# Tuning a helical minibinder against a putative restriction endonuclease domain

The target was a bacterial putative restriction endonuclease domain-containing protein, possibly just one domain of it: MLLELNQIIVPPGQQLLLKNVSWQMYENILSELGEGRAARINYYQGMLEIVTPLPEHEIGKVMIGDLVKALLEELDIDFWSLASTTFKNEAMAAGVEADDCFYIQNEAVIRGKKRIDLTVDPPPDLAIEIDITSRTRFNNYEALGVSELWRYGSDTEVVVRLKSCLALCCSHE

The starting binder had 64 residues: MSDRELFRRSVELLFDRFRQFMDEADANGLFAASKVRRARRAIARHRRRIERQFRREVRALKRQ

The site combined a helical face of the target, carrying Met63, Leu67, Leu71 and Leu75, with the strand residues Trp150 and Tyr152. It also included charged residues such as Glu74, Asp76, Glu148 and Arg161. The binder covered it with two helices joined by a loop.

All structures and binding effects here were computed from models of the complex, not measured. Each mutant was built on and compared with the template, meaning the best design up to that point.

## 1. R17S+F21Y+I50G

This mutant was predicted to bind more tightly and became the template. On binder helix 1, Ser17 gave up arginine's salt bridge to target Glu148 but also removed a positive charge near target Arg161, possibly relieving repulsion. Tyr21 lay against target Trp150 and Leu166, whereas phenylalanine had reached only leucines. On helix 2, Gly50 shed most of isoleucine's packing. The individual contributions could not be separated.

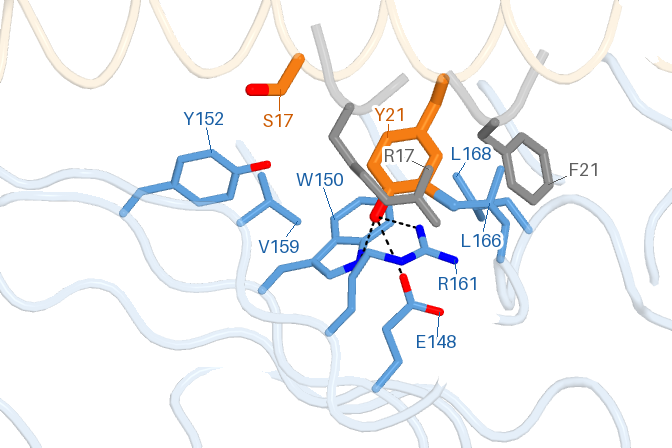
F21Y and R17S near target Glu148, Trp150 and Arg161, with old side chains gray, new ones orange and target residues blue. Dashes in these pictures mark polar contacts in a single prediction; the discussion ignores those that don't recur across predictions.

## 2. L6V+K35T

Together, these mutations were predicted to destabilize the complex. Binder Thr35 still touched target Leu75 but lost lysine's salt bridge to Asp76, a plausible cost of a short, neutral side chain beside an acidic loop residue. Binder Val6 gained contact with target Gly153 and Ser154.

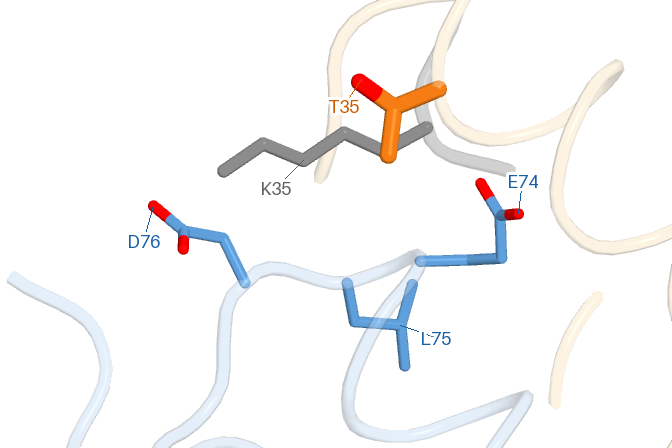
K35T beside target Glu74, Leu75 and Asp76.

## 3. L13R+R38L+V58I

Weaker binding was predicted for this combination. Binder Leu38 stayed against target Glu74 but could not replace arginine's salt bridge. That loss may have outweighed a new hydrogen bond from binder Arg13 to the backbone of target Asp155. Binder position 58 only grazed the target with either side chain.

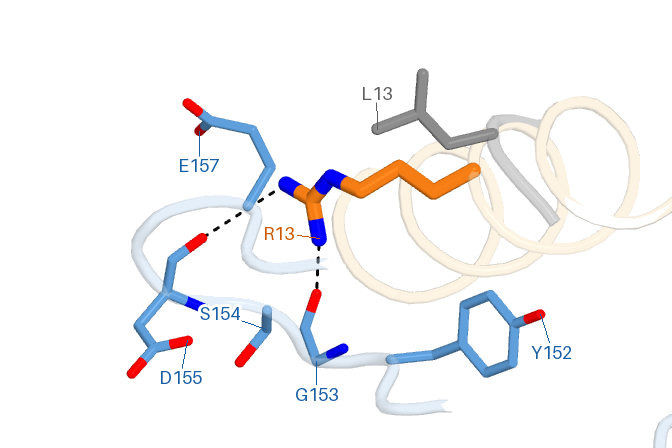
L13R near target Tyr152, Asp155 and Glu157.

## 4. R4K+F18Y

The mutant was predicted to bind more weakly. Binder Phe18 had nestled among target Leu67, Val68, Leu71 and Trp150, of which tyrosine retained only Leu71. Its hydroxyl probably suited this hydrophobic patch poorly. Binder Lys4 also lost arginine's salt bridge to target Glu56, so either mutation could have contributed.

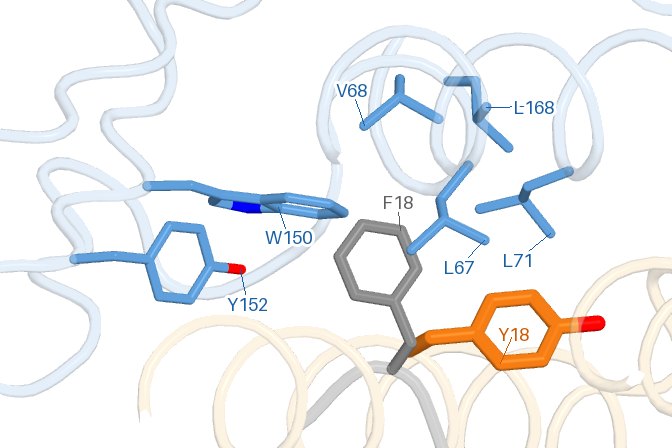
F18Y among target Leu67, Val68, Leu71 and Trp150.

## 5. A25K+F31I+F54Y

These changes were predicted to destabilize the complex. The binder could not be placed reliably, leaving its new contacts unknown. In the template, loop residue Phe31 had covered target Leu75 and Ile77, binder Phe54 had met target Glu56 and Ile59, and binder Ala25 had no consistent partner. Disturbed aromatic packing was one possible cause.

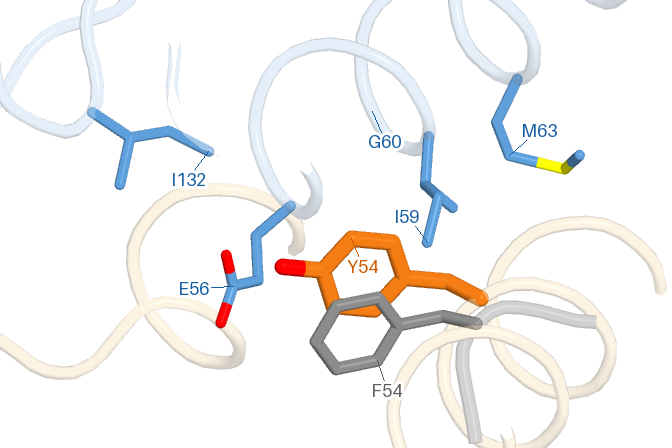
F54Y with target Glu56, Ile59 and Met63.

## 6. L6M+L14R

The prediction for this pair was weaker binding. Binder Arg14 touched target Ile64 and Tyr152 just as leucine had, while Met6 lost only a glancing contact with target Ile132. The contacts explained little, although putting a charge into the hydrophobic surroundings of position 14 was probably costly.

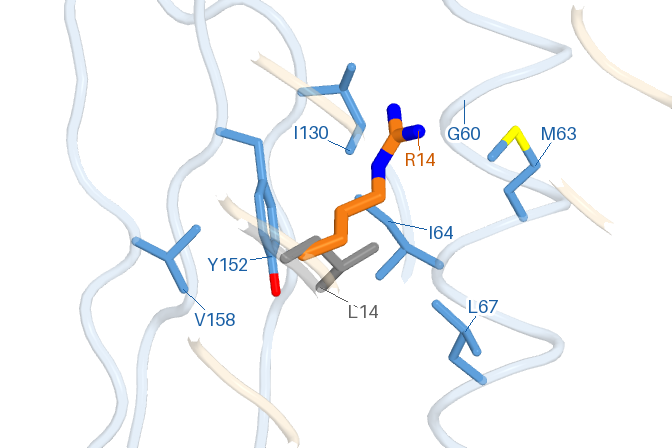
L14R among target Ile64, Leu67 and Tyr152.

## 7. L30A+R38Y

This mutant was also predicted to bind more weakly. Binder Tyr38 merely brushed target Glu74, where arginine had both packed and formed a salt bridge, again suggesting that the charge pair mattered. In the binder loop, Ala30 still reached target Cys169, though with a smaller hydrophobic side chain.

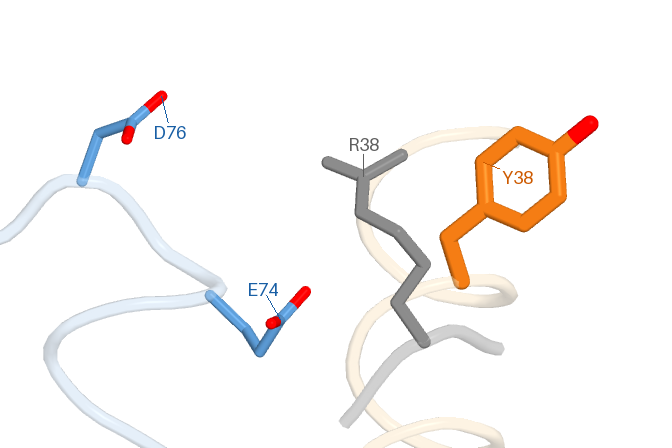
R38Y near target Glu74 and Asp76.

## 8. D3L+V11P+H46E

The trio was predicted to destabilize the complex. Binder Pro11 kept valine's contact with target Met63, but proline lacks a backbone amide hydrogen and may have strained helix 1. Binder Glu46 brought a negative charge close to target Asp66 while touching Leu67 and Ala70. At binder position 3, contact shifted from target Leu54 to Glu56.

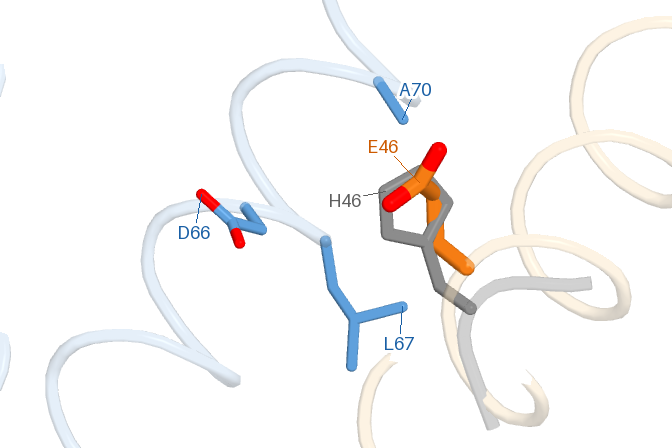
H46E beside target Asp66, Leu67 and Ala70.

## 9. A25V+H46E

Tighter binding was predicted, and both mutations entered the template. Binder Val25 reached target Cys169, giving a previously unengaged position a hydrophobic partner, and binder Glu24 gained a salt bridge to target Arg161. Binder Glu46 kept histidine's contact with target Leu67 but sat near the like-charged Asp66. The gain plausibly came from around Val25; H46E, present in mutants with opposite outcomes, may simply have been tolerated.

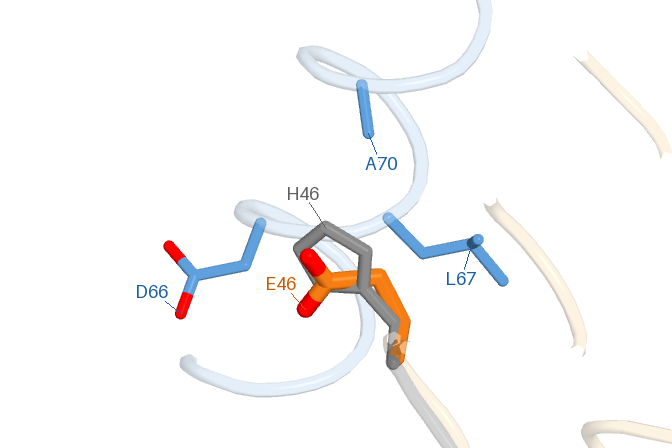
H46E with target Asp66, Leu67 and Ala70.

## 10. F7M+S10G

Predicted binding was essentially unchanged, so the template stayed. Binder Met7 exchanged phenylalanine's contacts with target Ile59 and Tyr152 for Glu56, and binder Gly10 only skimmed the Tyr152 ring that serine had rested on. This end of helix 1 appeared to tolerate some loss of packing.

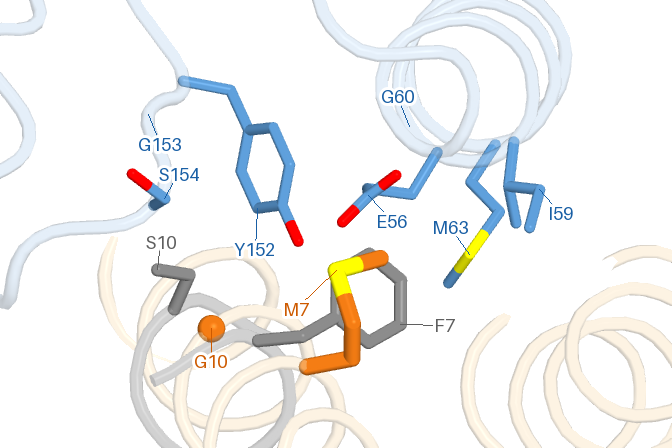
F7M and S10G near target Glu56, Ile59 and Tyr152.

## 11. F18Y+E57R

This pair was predicted to destabilize the complex. Binder Tyr18 kept target Leu67 and Trp150 but traded Leu71 for Val159, and binder Ile43 also lost target Leu71. Binder Arg57 touched target Ile59 as glutamate had. The repeated setback with tyrosine strengthened the suspicion that position 18 did not welcome a hydroxyl.

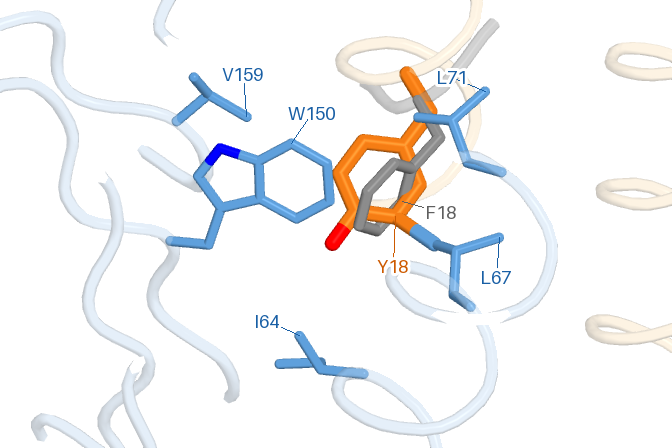
F18Y among target Leu67, Leu71, Trp150 and Val159.

## 12. F18K+A42D

The mutant was predicted to bind far more weakly, and no trustworthy arrangement of the complex emerged. Binder Phe18 had faced target Leu67, Leu71 and Trp150, while binder Ala42 had lightly touched a patch including target Glu74. Burying lysine among hydrophobic residues and placing aspartate near another acid were both plausible penalties.

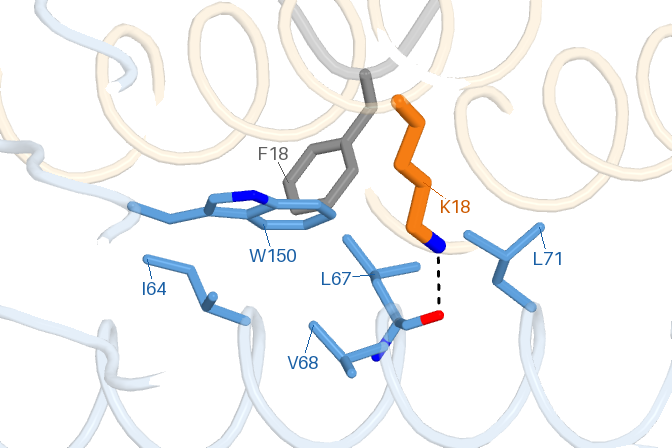
F18K with target Leu67, Leu71 and Trp150.

## 13. L14F+R49V

These mutations left predicted binding about level and were not kept. Binder Phe14 preserved leucine's contacts with target Ile64, Tyr152 and Val158 and added Trp150. Binder Val49 lost arginine's salt bridge to target Asp66. Extra packing may have offset the missing charge pair, or neither change mattered much.

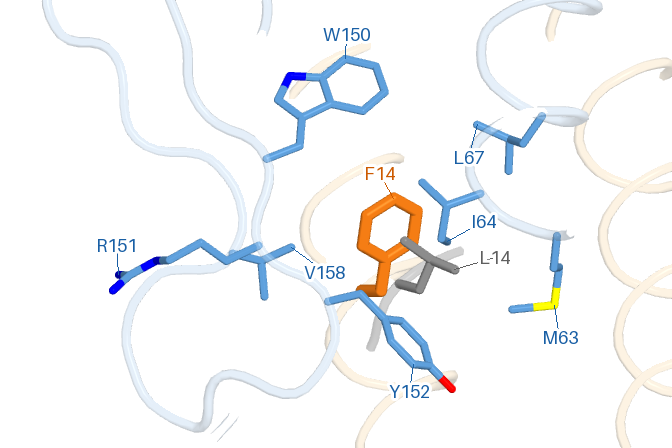
L14F among target Ile64, Trp150, Tyr152 and Val158.

## 14. S17V+I43L

Here the prediction was weaker binding. The mutated positions kept their partners, target Val158 for Val17 and target Leu67 and Leu71 for Leu43. Elsewhere, binder Glu24 lost its salt bridge to target Arg161, and binder Phe7 and Asn28 parted from target Ile59 and Cys169, respectively. The altered side-chain shapes may have nudged the whole binder.

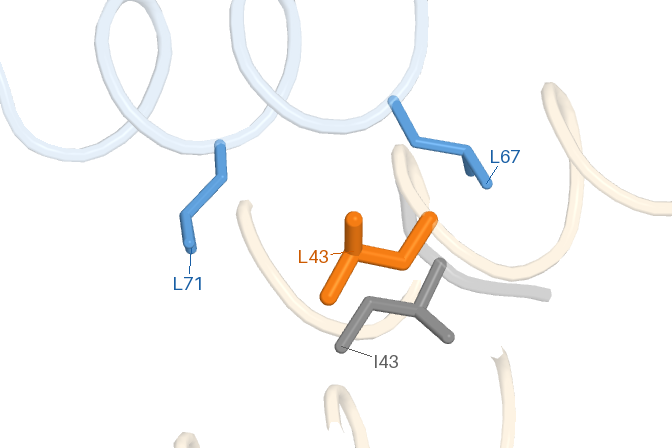
I43L against target Leu67 and Leu71.

## 15. F7Y+R38E

The combination was predicted to destabilize the complex. Reversing the charge at binder position 38 replaced the salt bridge to target Glu74 with likely repulsion. Binder Tyr7 only grazed target Met63 and Tyr152, whereas phenylalanine had sat firmly against Ile59 and Tyr152, so it may have added to the cost.

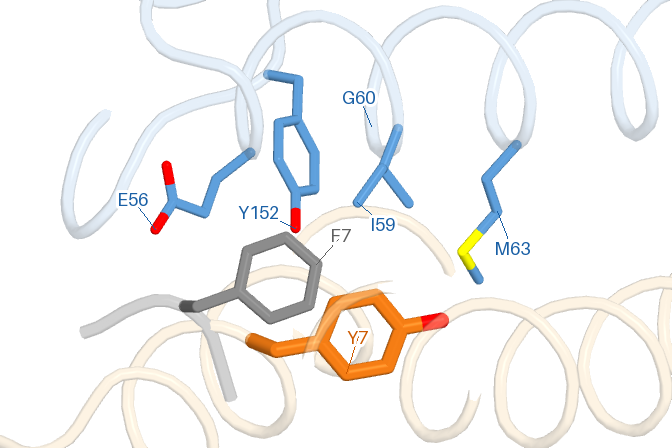
F7Y near target Ile59, Met63 and Tyr152.

## 16. V11A+E24L+R45D

Much weaker binding was predicted. Binder Leu24 retained contact with target Leu166 but forfeited the salt bridge to Arg161. Binder Ala11 still met target Met63, and binder Asp45 lost arginine's faint contacts with target Ala70 and Glu74. The broken charge pair was the clearest suspect, though it may not explain so large a drop.

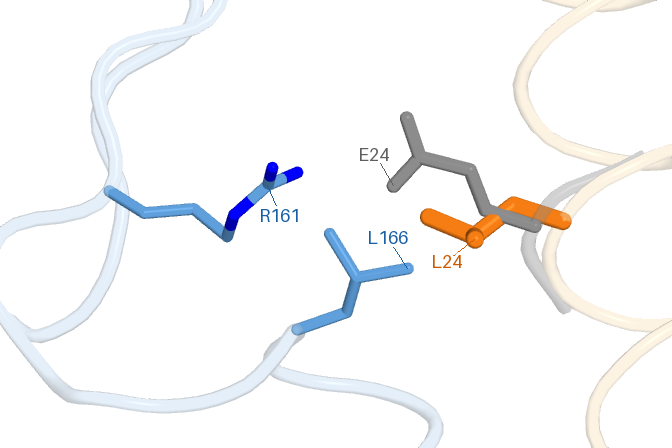
E24L beside target Arg161 and Leu166.

## 17. F18A+R49K

This mutant was predicted to bind far more tightly and became the template. Binder Ala18 kept only target Trp150, giving up Leu67 and Leu71, while binder Lys49 preserved the salt bridge to target Asp66. Meanwhile, binder Leu14 gained target Leu67 and Trp150, and binder Met22 regained target Leu75.

Removing the bulky ring may have let helix 1 settle more closely, without the polarity that tyrosine or lysine had introduced. F18A was not tested apart from R49K, however.

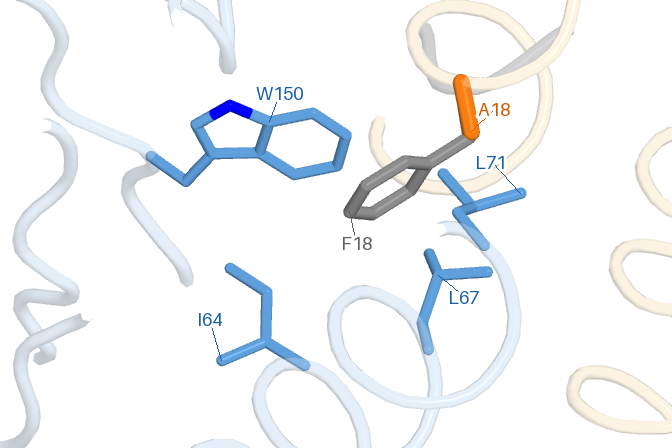
F18A among target Ile64, Leu67, Leu71 and Trp150.

## 18. L13R+Y21L+R38A

These mutations were predicted to destabilize the complex severely. In this template, Tyr21 had packed against target Trp150, Val159, Leu166 and Leu168 and hydrogen-bonded to Glu148 and the backbone of Ala167 and Leu168. Leucine lost that network and touched target Leu162 and Lys163 instead, probably a major cost. Binder Ala38 also lacked the salt bridge to target Glu74, and binder Arg13 lost leucine's contact with target Asp155.

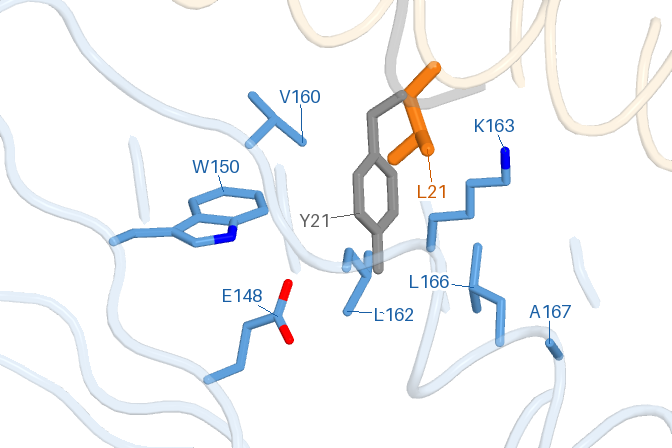
Y21L near target Glu148, Trp150, Leu162 and Lys163.

## 19. V11L+A39F

The pair was predicted to bind much more weakly. Both larger side chains gained partners: Leu11 added target Tyr152 to Met63, and Phe39 added target Leu71 and Leu168 to Leu75. However, binder Ala18 left target Trp150, binder Met22 left target Leu71, and binder Tyr21 lost its hydrogen bond to the backbone of target Ala167. The added bulk may have propped helix 1 away from the surface.

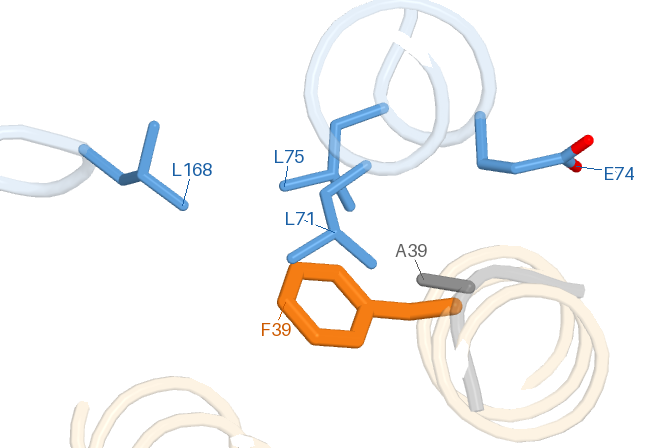
A39F among target Leu71, Leu75 and Leu168.

## The best design and what the target favored

Mutant 17 was the best overall and was predicted to bind far more tightly than the starting binder, with a confidently modelled interface. It carried R17S+F18A+F21Y+A25V+H46E+R49K+I50G.

Its sequence was: MSDRELFRRSVELLFDSARQYMDEVDANGLFAASKVRRARRAIARERRKGERQFRREVRALKRQ

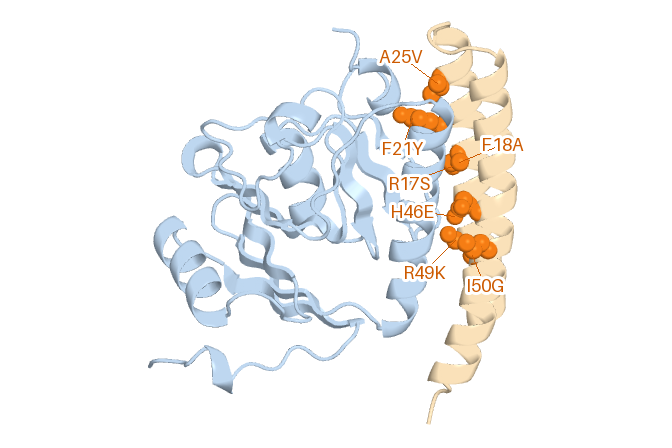
The whole final complex, with the target pale blue, the binder pale orange and side chains that differ from the start as orange spheres.

Because mutations always came in groups, the preferences at single positions remained inferences. The predictions favored a hydrophobic core, with binder Leu14, Phe15, Met22 and Ile43 covering the target's helical face, Phe31 on target Leu75 and Ile77, and Val25 on target Cys169. They favored a small nonpolar residue at binder position 18, and a tyrosine at 21 that could both pack against target Trp150 and form hydrogen bonds.

Around that core, the predictions favored complementary charges: binder Glu24 opposite target Arg161, binder Lys35 opposite target Asp76, and binder Arg38 opposite target Glu74. The salt bridge from binder position 49 seemed more dispensable. The predictions went against designs with a charge at binder position 14, tyrosine or lysine at 18, proline within helix 1, or added bulk at 11 and 39 together, even when the larger side chains made new contacts.